Designing a minibinder against FeoA

The target was FeoA from Candidatus Koribacter versatilis, a member of a family of small proteins involved in bacterial ferrous iron uptake. Its site took in a helical stretch carrying His34, Met37, Gln40 and Leu41, strands that included Leu62 and Ser68 to Ile72, and neighbouring residues such as Gly75 and Val76.

Target sequence: MAAKAAARKPGVSLDRVPNHTEIEIVALPNDVEHVKMLGQLGIREEERAHVRAIAPMGGPILLEIGGSAVAIARGVAKRIRVRVV

Starting binder, 81 residues: PSLREYEVEFASPSPRRGKGWTGILVFVIEENPTAEELAELAGRAFELFRKLPGEDAPPPPPPGFEDDDDYVIALRPIPPQ

Co-folded model of the target and the binder:
């Protein structure tokens, strides 16, 4: 039924989020090893994070999660869905 | 200005051999780096990993992910002793 699809929070891709923005992670790449790798670094669904820096010229996006800094390449960031909070 | 050790943990996507981690480097930088300085450090650490010889190089990307931007880097300050 269409109601189940309407209940989803679509989010935006992480690479579109402006600097200095607080986010909540909504979805990770649909790949078991990416989910495992990101989770080991603190990047999990429903986790809060803060975009601290966006490096120029296609460089990585720096997130602060749980007091740690994690730099995420743009290819990975395009596949992470977040909600601005 | 004080100096502090930062552990820079490089992780790559694992489908290409089941490996989620490729290496750890320790950098000594000024304490309280800006977010922009940390982002630049991450980029430099990635470039160093790309240039490691032979067996120390990061594993190749999986098929369909042949670009170099499929990595994540954690930067953690090492507690002072």

All structures and binding outcomes here were computed, and none was measured in an experiment. The starting binder paired its third strand with the target's backbone at Ala69 and Ala71, and laid its first helix against the target's Arg52 and Leu62. Each step made substitutions in the binder and was compared with the baseline, the best design up to that point.

The first step assessed isoleucine 73 to valine, and the binder was predicted to outperform the baseline. Both residues, in the third strand, made a backbone hydrogen bond with the target's Ala71. Valine is smaller and well suited to strands, but the unchanged contact did not explain the gain. Val73 was kept.

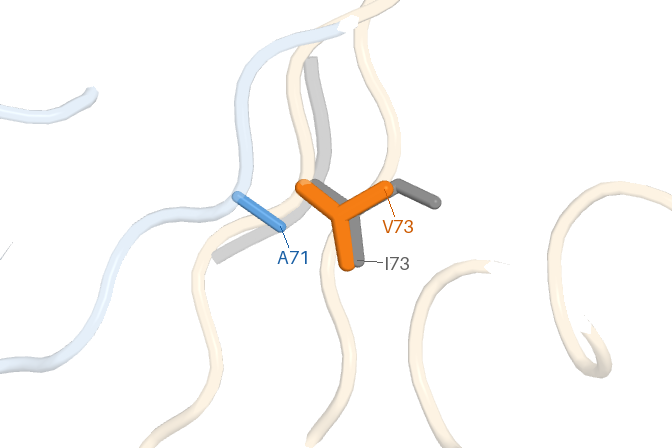
Isoleucine 73 to valine beside the target's Ala71, with the old side chain gray, the new one orange and target residues blue. These views use one predicted model apiece and draw its polar contacts as dashes; the text follows the consensus of the predictions, so the two can differ.

When valine 72 was changed to alanine, predicted recognition of the target improved. Val72, in the same strand, had rested against the target's Leu38, Leu41, Ile72 and Val76, whereas alanine retained only Ile72. Since less contact accompanied a better result, one possible reading was that valine had crowded this hydrophobic patch. Ala72 was kept.

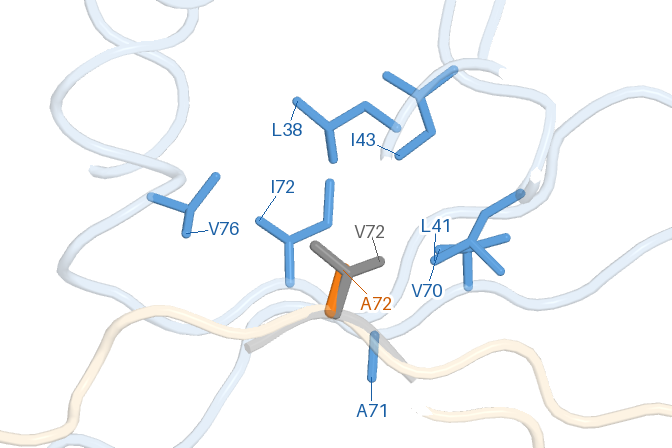
Valine 72 to alanine among the target's Leu38, Leu41, Ile72 and Val76.

The binder was next altered by serine 12 to valine, and its modelled grip stayed about as it was. Either side chain, in the first strand, only grazed the target's Met37, so the added hydrophobicity apparently found little use. Ser12 stayed.

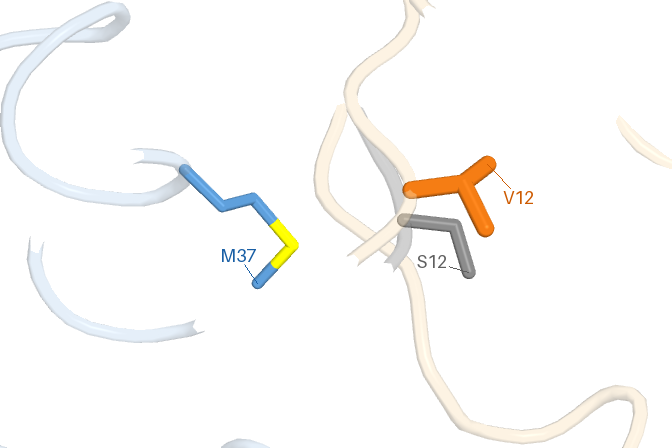
Serine 12 to valine near the target's Met37.

Introducing proline 13 to serine, glutamate 36 to asparagine and arginine 76 to methionine together gave far looser predicted binding. Pro13 in the first strand had lain against the target's His34, Glu36 in the helix against its Ala53, and Arg76 in the third strand had brushed its Gln40 and Leu41. Afterwards the binder could not be placed reliably on the target. Losing proline's rigid ring may have mattered, but no single substitution could be blamed. All three were discarded.

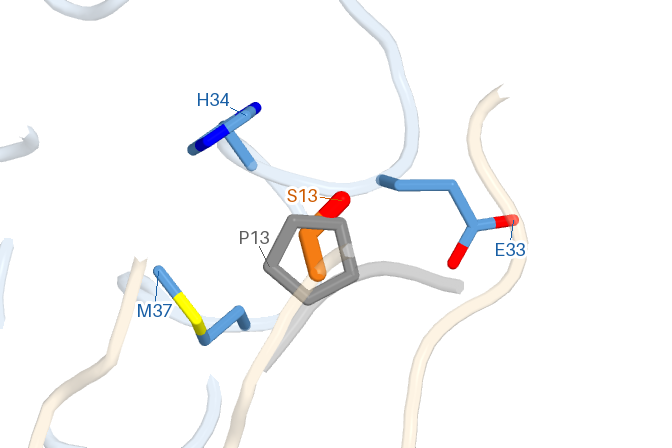
Proline 13 to serine beside the target's Glu33, His34 and Met37.

With alanine 35 to glycine, the binder was predicted to perform like the baseline. The methyl group of Ala35, in the helix, had met the target's Arg52, while glycine only skimmed Arg52, Ala53 and Leu62. That small contact seemed to contribute little, and the baseline stood.

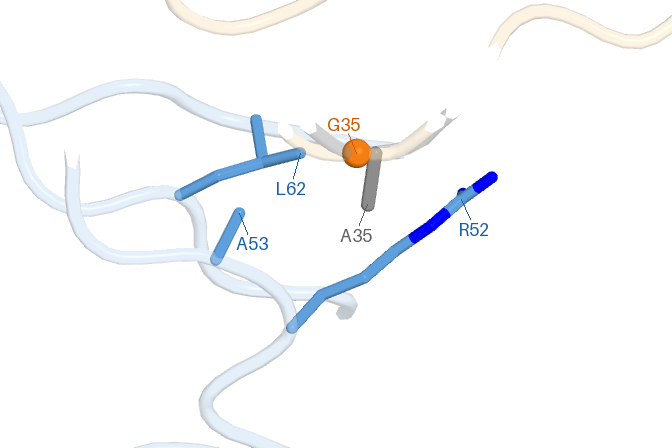
Alanine 35 to glycine near the target's Arg52, Ala53 and Leu62.

Once leucine 38 became glutamine, computed recognition deteriorated. The binder's Leu38 had packed from the helix onto the target's Leu62, but glutamine made only slight contact with Leu62 and Ala69. A polar amide was probably a poor partner for this nonpolar surface. The leucine was retained.

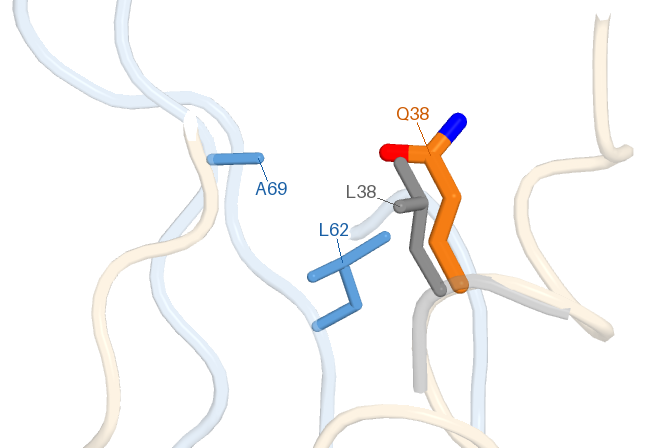
Leucine 38 to glutamine near the target's Leu62 and Ala69.

The helix was then altered by alanine 39 to isoleucine, and the predicted grip tightened greatly. Alanine had scarcely reached the target's Ala53, Ala55, Pro60 and Leu62. Isoleucine settled against Ala55 and Leu62, suggesting that its larger hydrocarbon side chain filled an underused hydrophobic space. The binder's Arg76 also gained a hydrogen bond to the backbone of the target's Gln40. Ile39 joined the baseline.

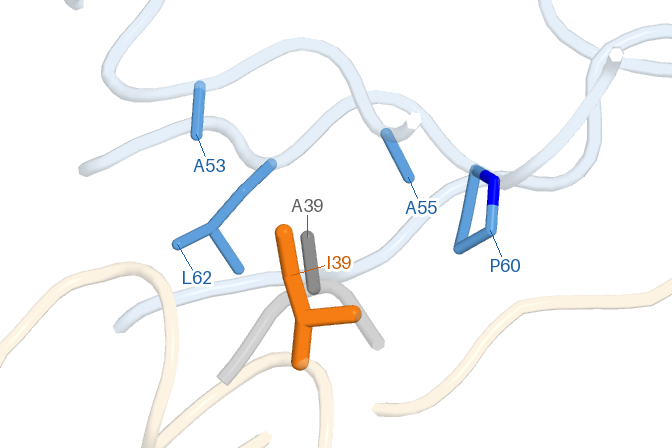
Alanine 39 to isoleucine among the target's Ala53, Ala55, Pro60 and Leu62.

On introducing glycine 20 to valine, we saw tighter modelled binding. Glycine, in the second strand, had made no lasting contact, whereas valine lay against the target's Lys36 and Met37. The backbone of the binder's Gly18 now hydrogen-bonded to the target's Glu33 and Lys36, and the binder's Thr22 to Gln40. Valine may have both supplied nonpolar surface and steadied the strand against the target's helix. It was carried forward.

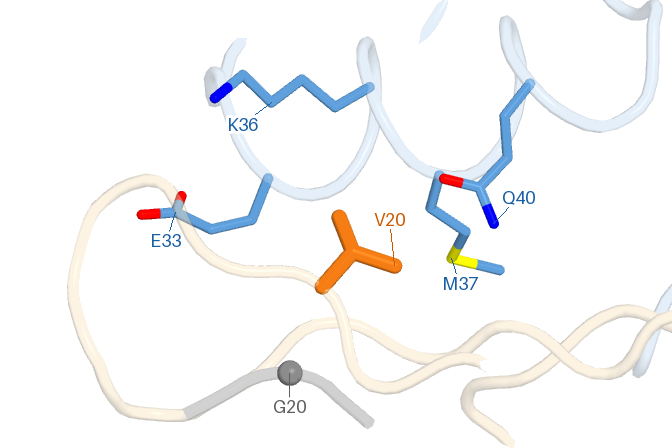
Glycine 20 to valine beside the target's Glu33, Lys36, Met37 and Gln40.

We assessed alanine 74 to arginine, and the binder was expected to match the baseline. Alanine, in the third strand, had contacted the target's Leu41, and arginine added Ser68 and Val70, while the binder's Arg76 also reached Ser68. However, the binder's Asp69 lost its hydrogen bond to the backbone of the target's Arg74 and its packing on Arg74 and Gly75. Gains and losses may have cancelled, and Ala74 remained.

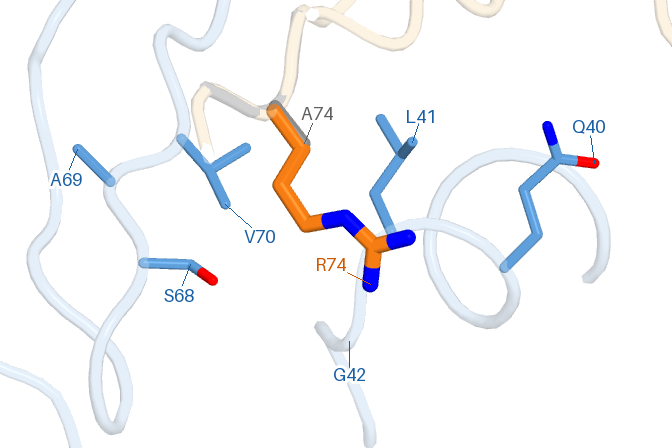
Alanine 74 to arginine near the target's Leu41, Ser68 and Val70.

When threonine 22 was changed to serine, predicted recognition continued essentially unaltered. Both residues carry a hydroxyl, and both hydrogen-bonded from the second strand to the target's Gln40, so threonine's methyl group seemed dispensable. The binder's Asp69 stopped packing on the target's Arg74, at no evident cost. Thr22 stayed.

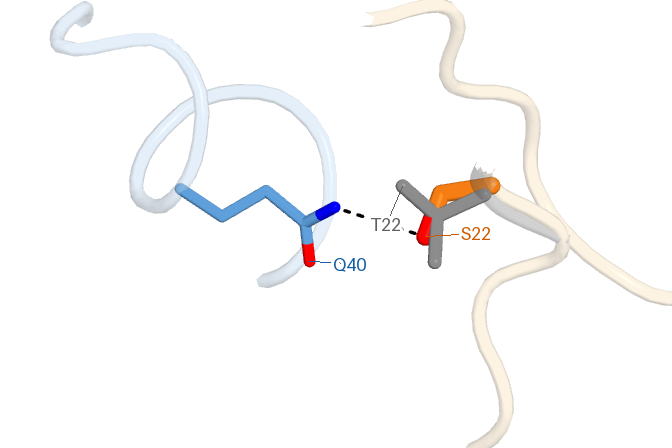
Threonine 22 to serine beside the target's Gln40.

A binder loop was altered by arginine 17 to lysine, leaving the computed grip much as it was. Both positively charged side chains only brushed the target's Glu33, which may explain why they were interchangeable. The hydrogen bond from the binder's Asp69 to the target's Arg74 backbone was lost here too. The baseline was unchanged.

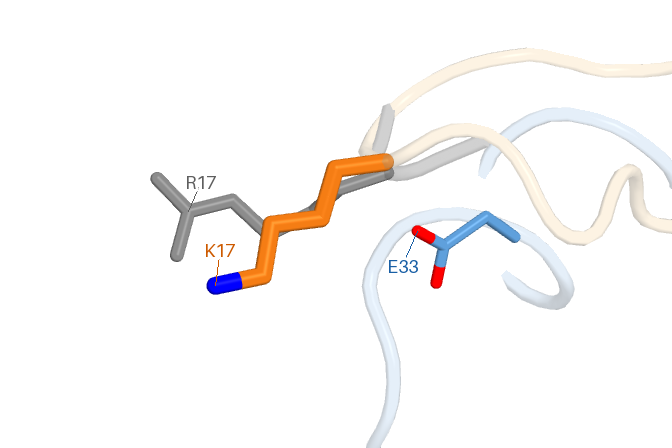
Arginine 17 to lysine near the target's Glu33.

Introducing glycine 43 to leucine, aspartate 69 to glutamate and leucine 75 to isoleucine gave tighter predicted binding. In the helix, Leu43 reached the target's Pro60, where glycine had made no steady contact. In the loop, Glu69 gave up aspartate's hydrogen bonds and packing at the target's Arg74 and Gly75 and merely grazed Ala73, while the binder's Asp70 gained contact with the target's Val76. Ile75 preserved the backbone hydrogen bond to the target's Ala69 but lost the packing there. The new hydrophobic contact at Pro60 was a plausible contributor, though no substitution was tested alone. All three were kept.

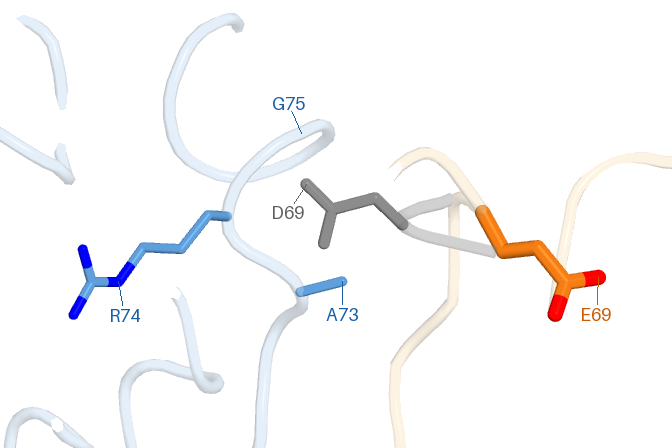
Aspartate 69 to glutamate near the target's Ala73, Arg74 and Gly75.

We assessed glutamate 9 to isoleucine, valine 20 to isoleucine and glutamate 69 to alanine together, and the binder was predicted to perform like the baseline. In the first strand, Ile9 still met the target's Leu41 but lost glutamate's hydrogen bond and packing with Gln40. Ile20 added the target's Glu33 to Lys36 and Met37, and the binder's Ala69 remained peripheral. Contacts also appeared from the binder's Leu38, Asp67 and Asp70 to the target's Ala69, Gly58 and His34, respectively. Opposing effects could have been hidden in the combination, which was not adopted.

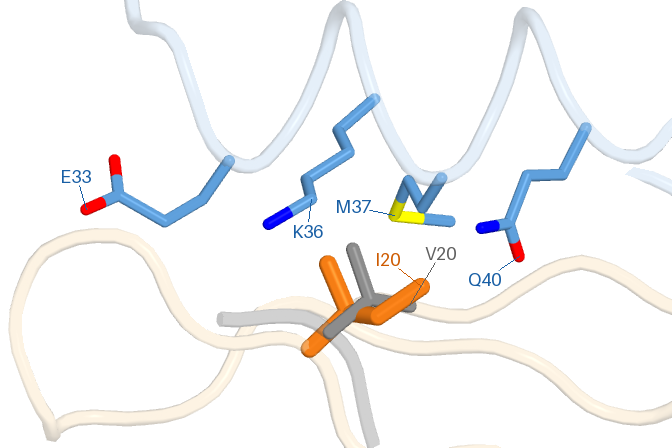
Valine 20 to isoleucine beside the target's Glu33, Lys36, Met37 and Gln40.

When serine 12 to valine was made on this newer baseline, modelled recognition deteriorated. Valine lost serine's faint contact with the target's Met37. The binder's Glu69 gained backbone hydrogen bonds with the target's Gly75 and Val76, while its Asp70 lost packing on Val76. These shifts did not clearly explain the decline, but they showed that a once neutral substitution could depend on its surroundings. Ser12 stayed.

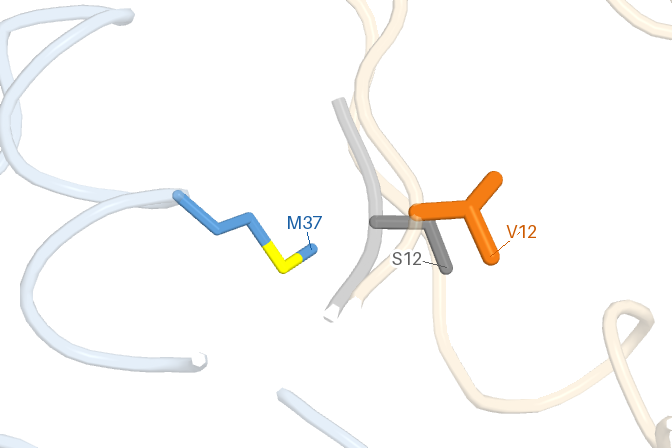
Serine 12 to valine on the newer baseline, with the target's Met37.

The binder was altered by glutamate 69 to serine, aspartate 70 to threonine and valine 73 to alanine, and its predicted grip loosened. Ser69 gained a backbone hydrogen bond with the target's Gly75, and the binder's Ala73 kept the one with Ala71. Asp70, in the loop, had hydrogen-bonded to the target's His34, packed on Val76 and formed a salt bridge with Arg79, whereas uncharged threonine only brushed Met37 and Val76. Losing the carboxylate was a likely cause, although alanine's weaker preference for strands could also have mattered. None was kept.

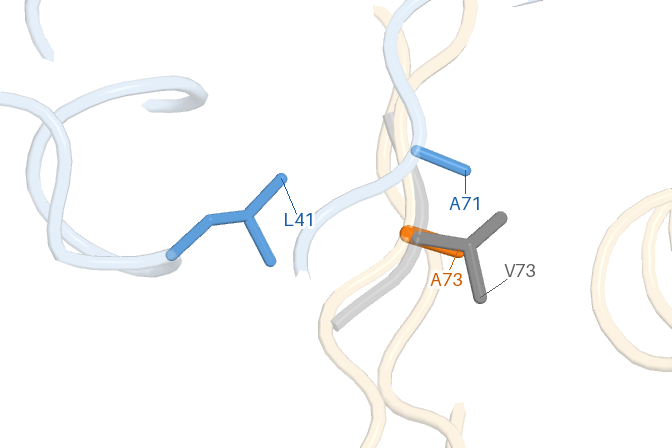
Valine 73 to alanine near the target's Leu41 and Ala71.

On introducing glutamate 9 to threonine, we saw steady computed binding. The shorter side chain still rested on the target's Leu41 but no longer engaged Gln40. As with isoleucine here, glutamate's hydrogen bond appeared expendable. Glu9 remained.

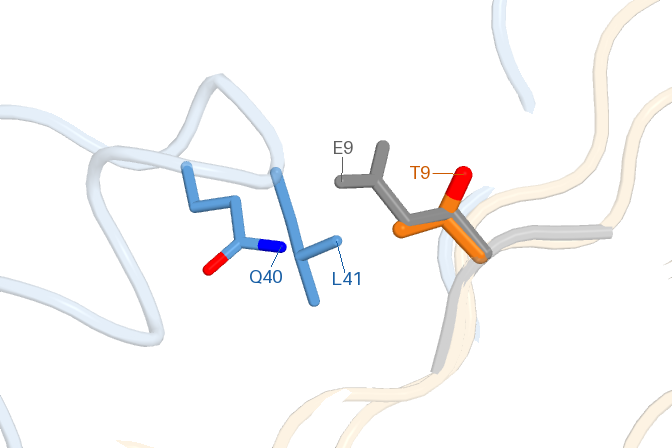
Glutamate 9 to threonine beside the target's Gln40 and Leu41.

With threonine 22 to asparagine, the binder was predicted to underperform the baseline. Asparagine hardly reached the target's Gln40, and the hydrogen bonds to that residue from both binder positions 22 and 9 disappeared. Since serine had been tolerated, a short hydroxyl side chain probably fitted this spot better than an amide. Thr22 was retained.

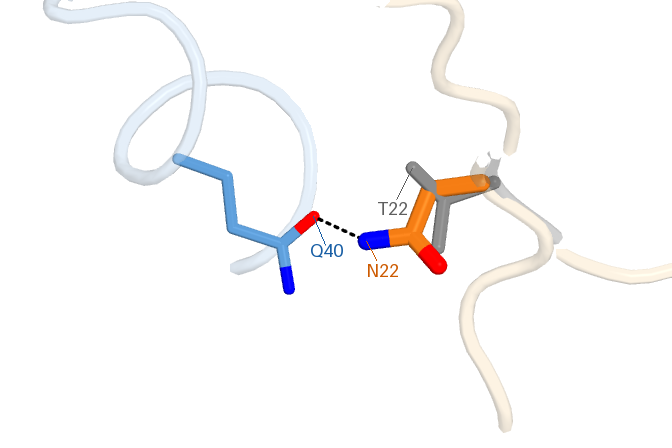
Threonine 22 to asparagine beside the target's Gln40.

The best design overall therefore carried Val20, Ile39, Leu43, Glu69, Ala72, Val73 and Ile75. It was predicted to bind far better than the starting binder, with a confidently modelled interface.

Final binder: PSLREYEVEFASPSPRRGKVWTGILVFVIEENPTAEELIELALRAFELFRKLPGEDAPPPPPPGFEDDEDYAVAIRPIPPQ

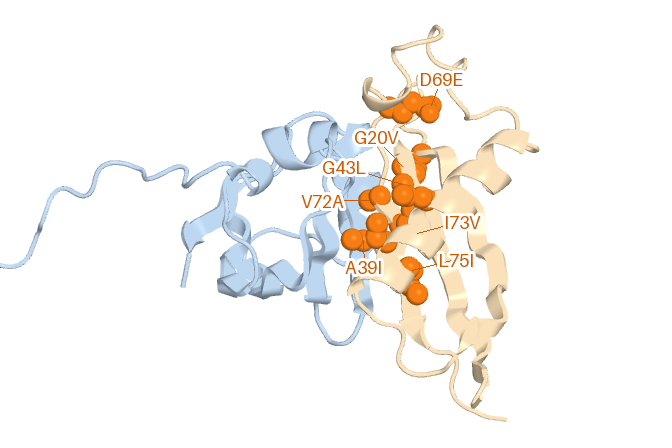
The final complex, with the target pale blue, the binder pale orange and side chains that differ from the start as orange spheres.

The predictions favored a binder whose third strand paired with the target's backbone through positions 73 and 75, with valine preferred to isoleucine at 73 and a small alanine at 72. On the helix they favored sizeable hydrophobic side chains against the target's Ala55 and Leu62, above all Ile39 alongside Leu38, and possibly Leu43 against Pro60. Facing the target's helical stretch, they favored a branched hydrophobic residue at binder position 20 and a small hydroxyl at 22. On evidence from combined substitutions only, they also supported retaining Asp70 by the target's His34 and Arg79, and Pro13 by His34.

Binder positions 9, 17, 35 and 74 tolerated the alternatives tried. The predictions argued against glutamine at 38, asparagine at 22, valine at 72 and, in the later design, valine at 12, and against replacing Pro13, Glu36 and Arg76 together.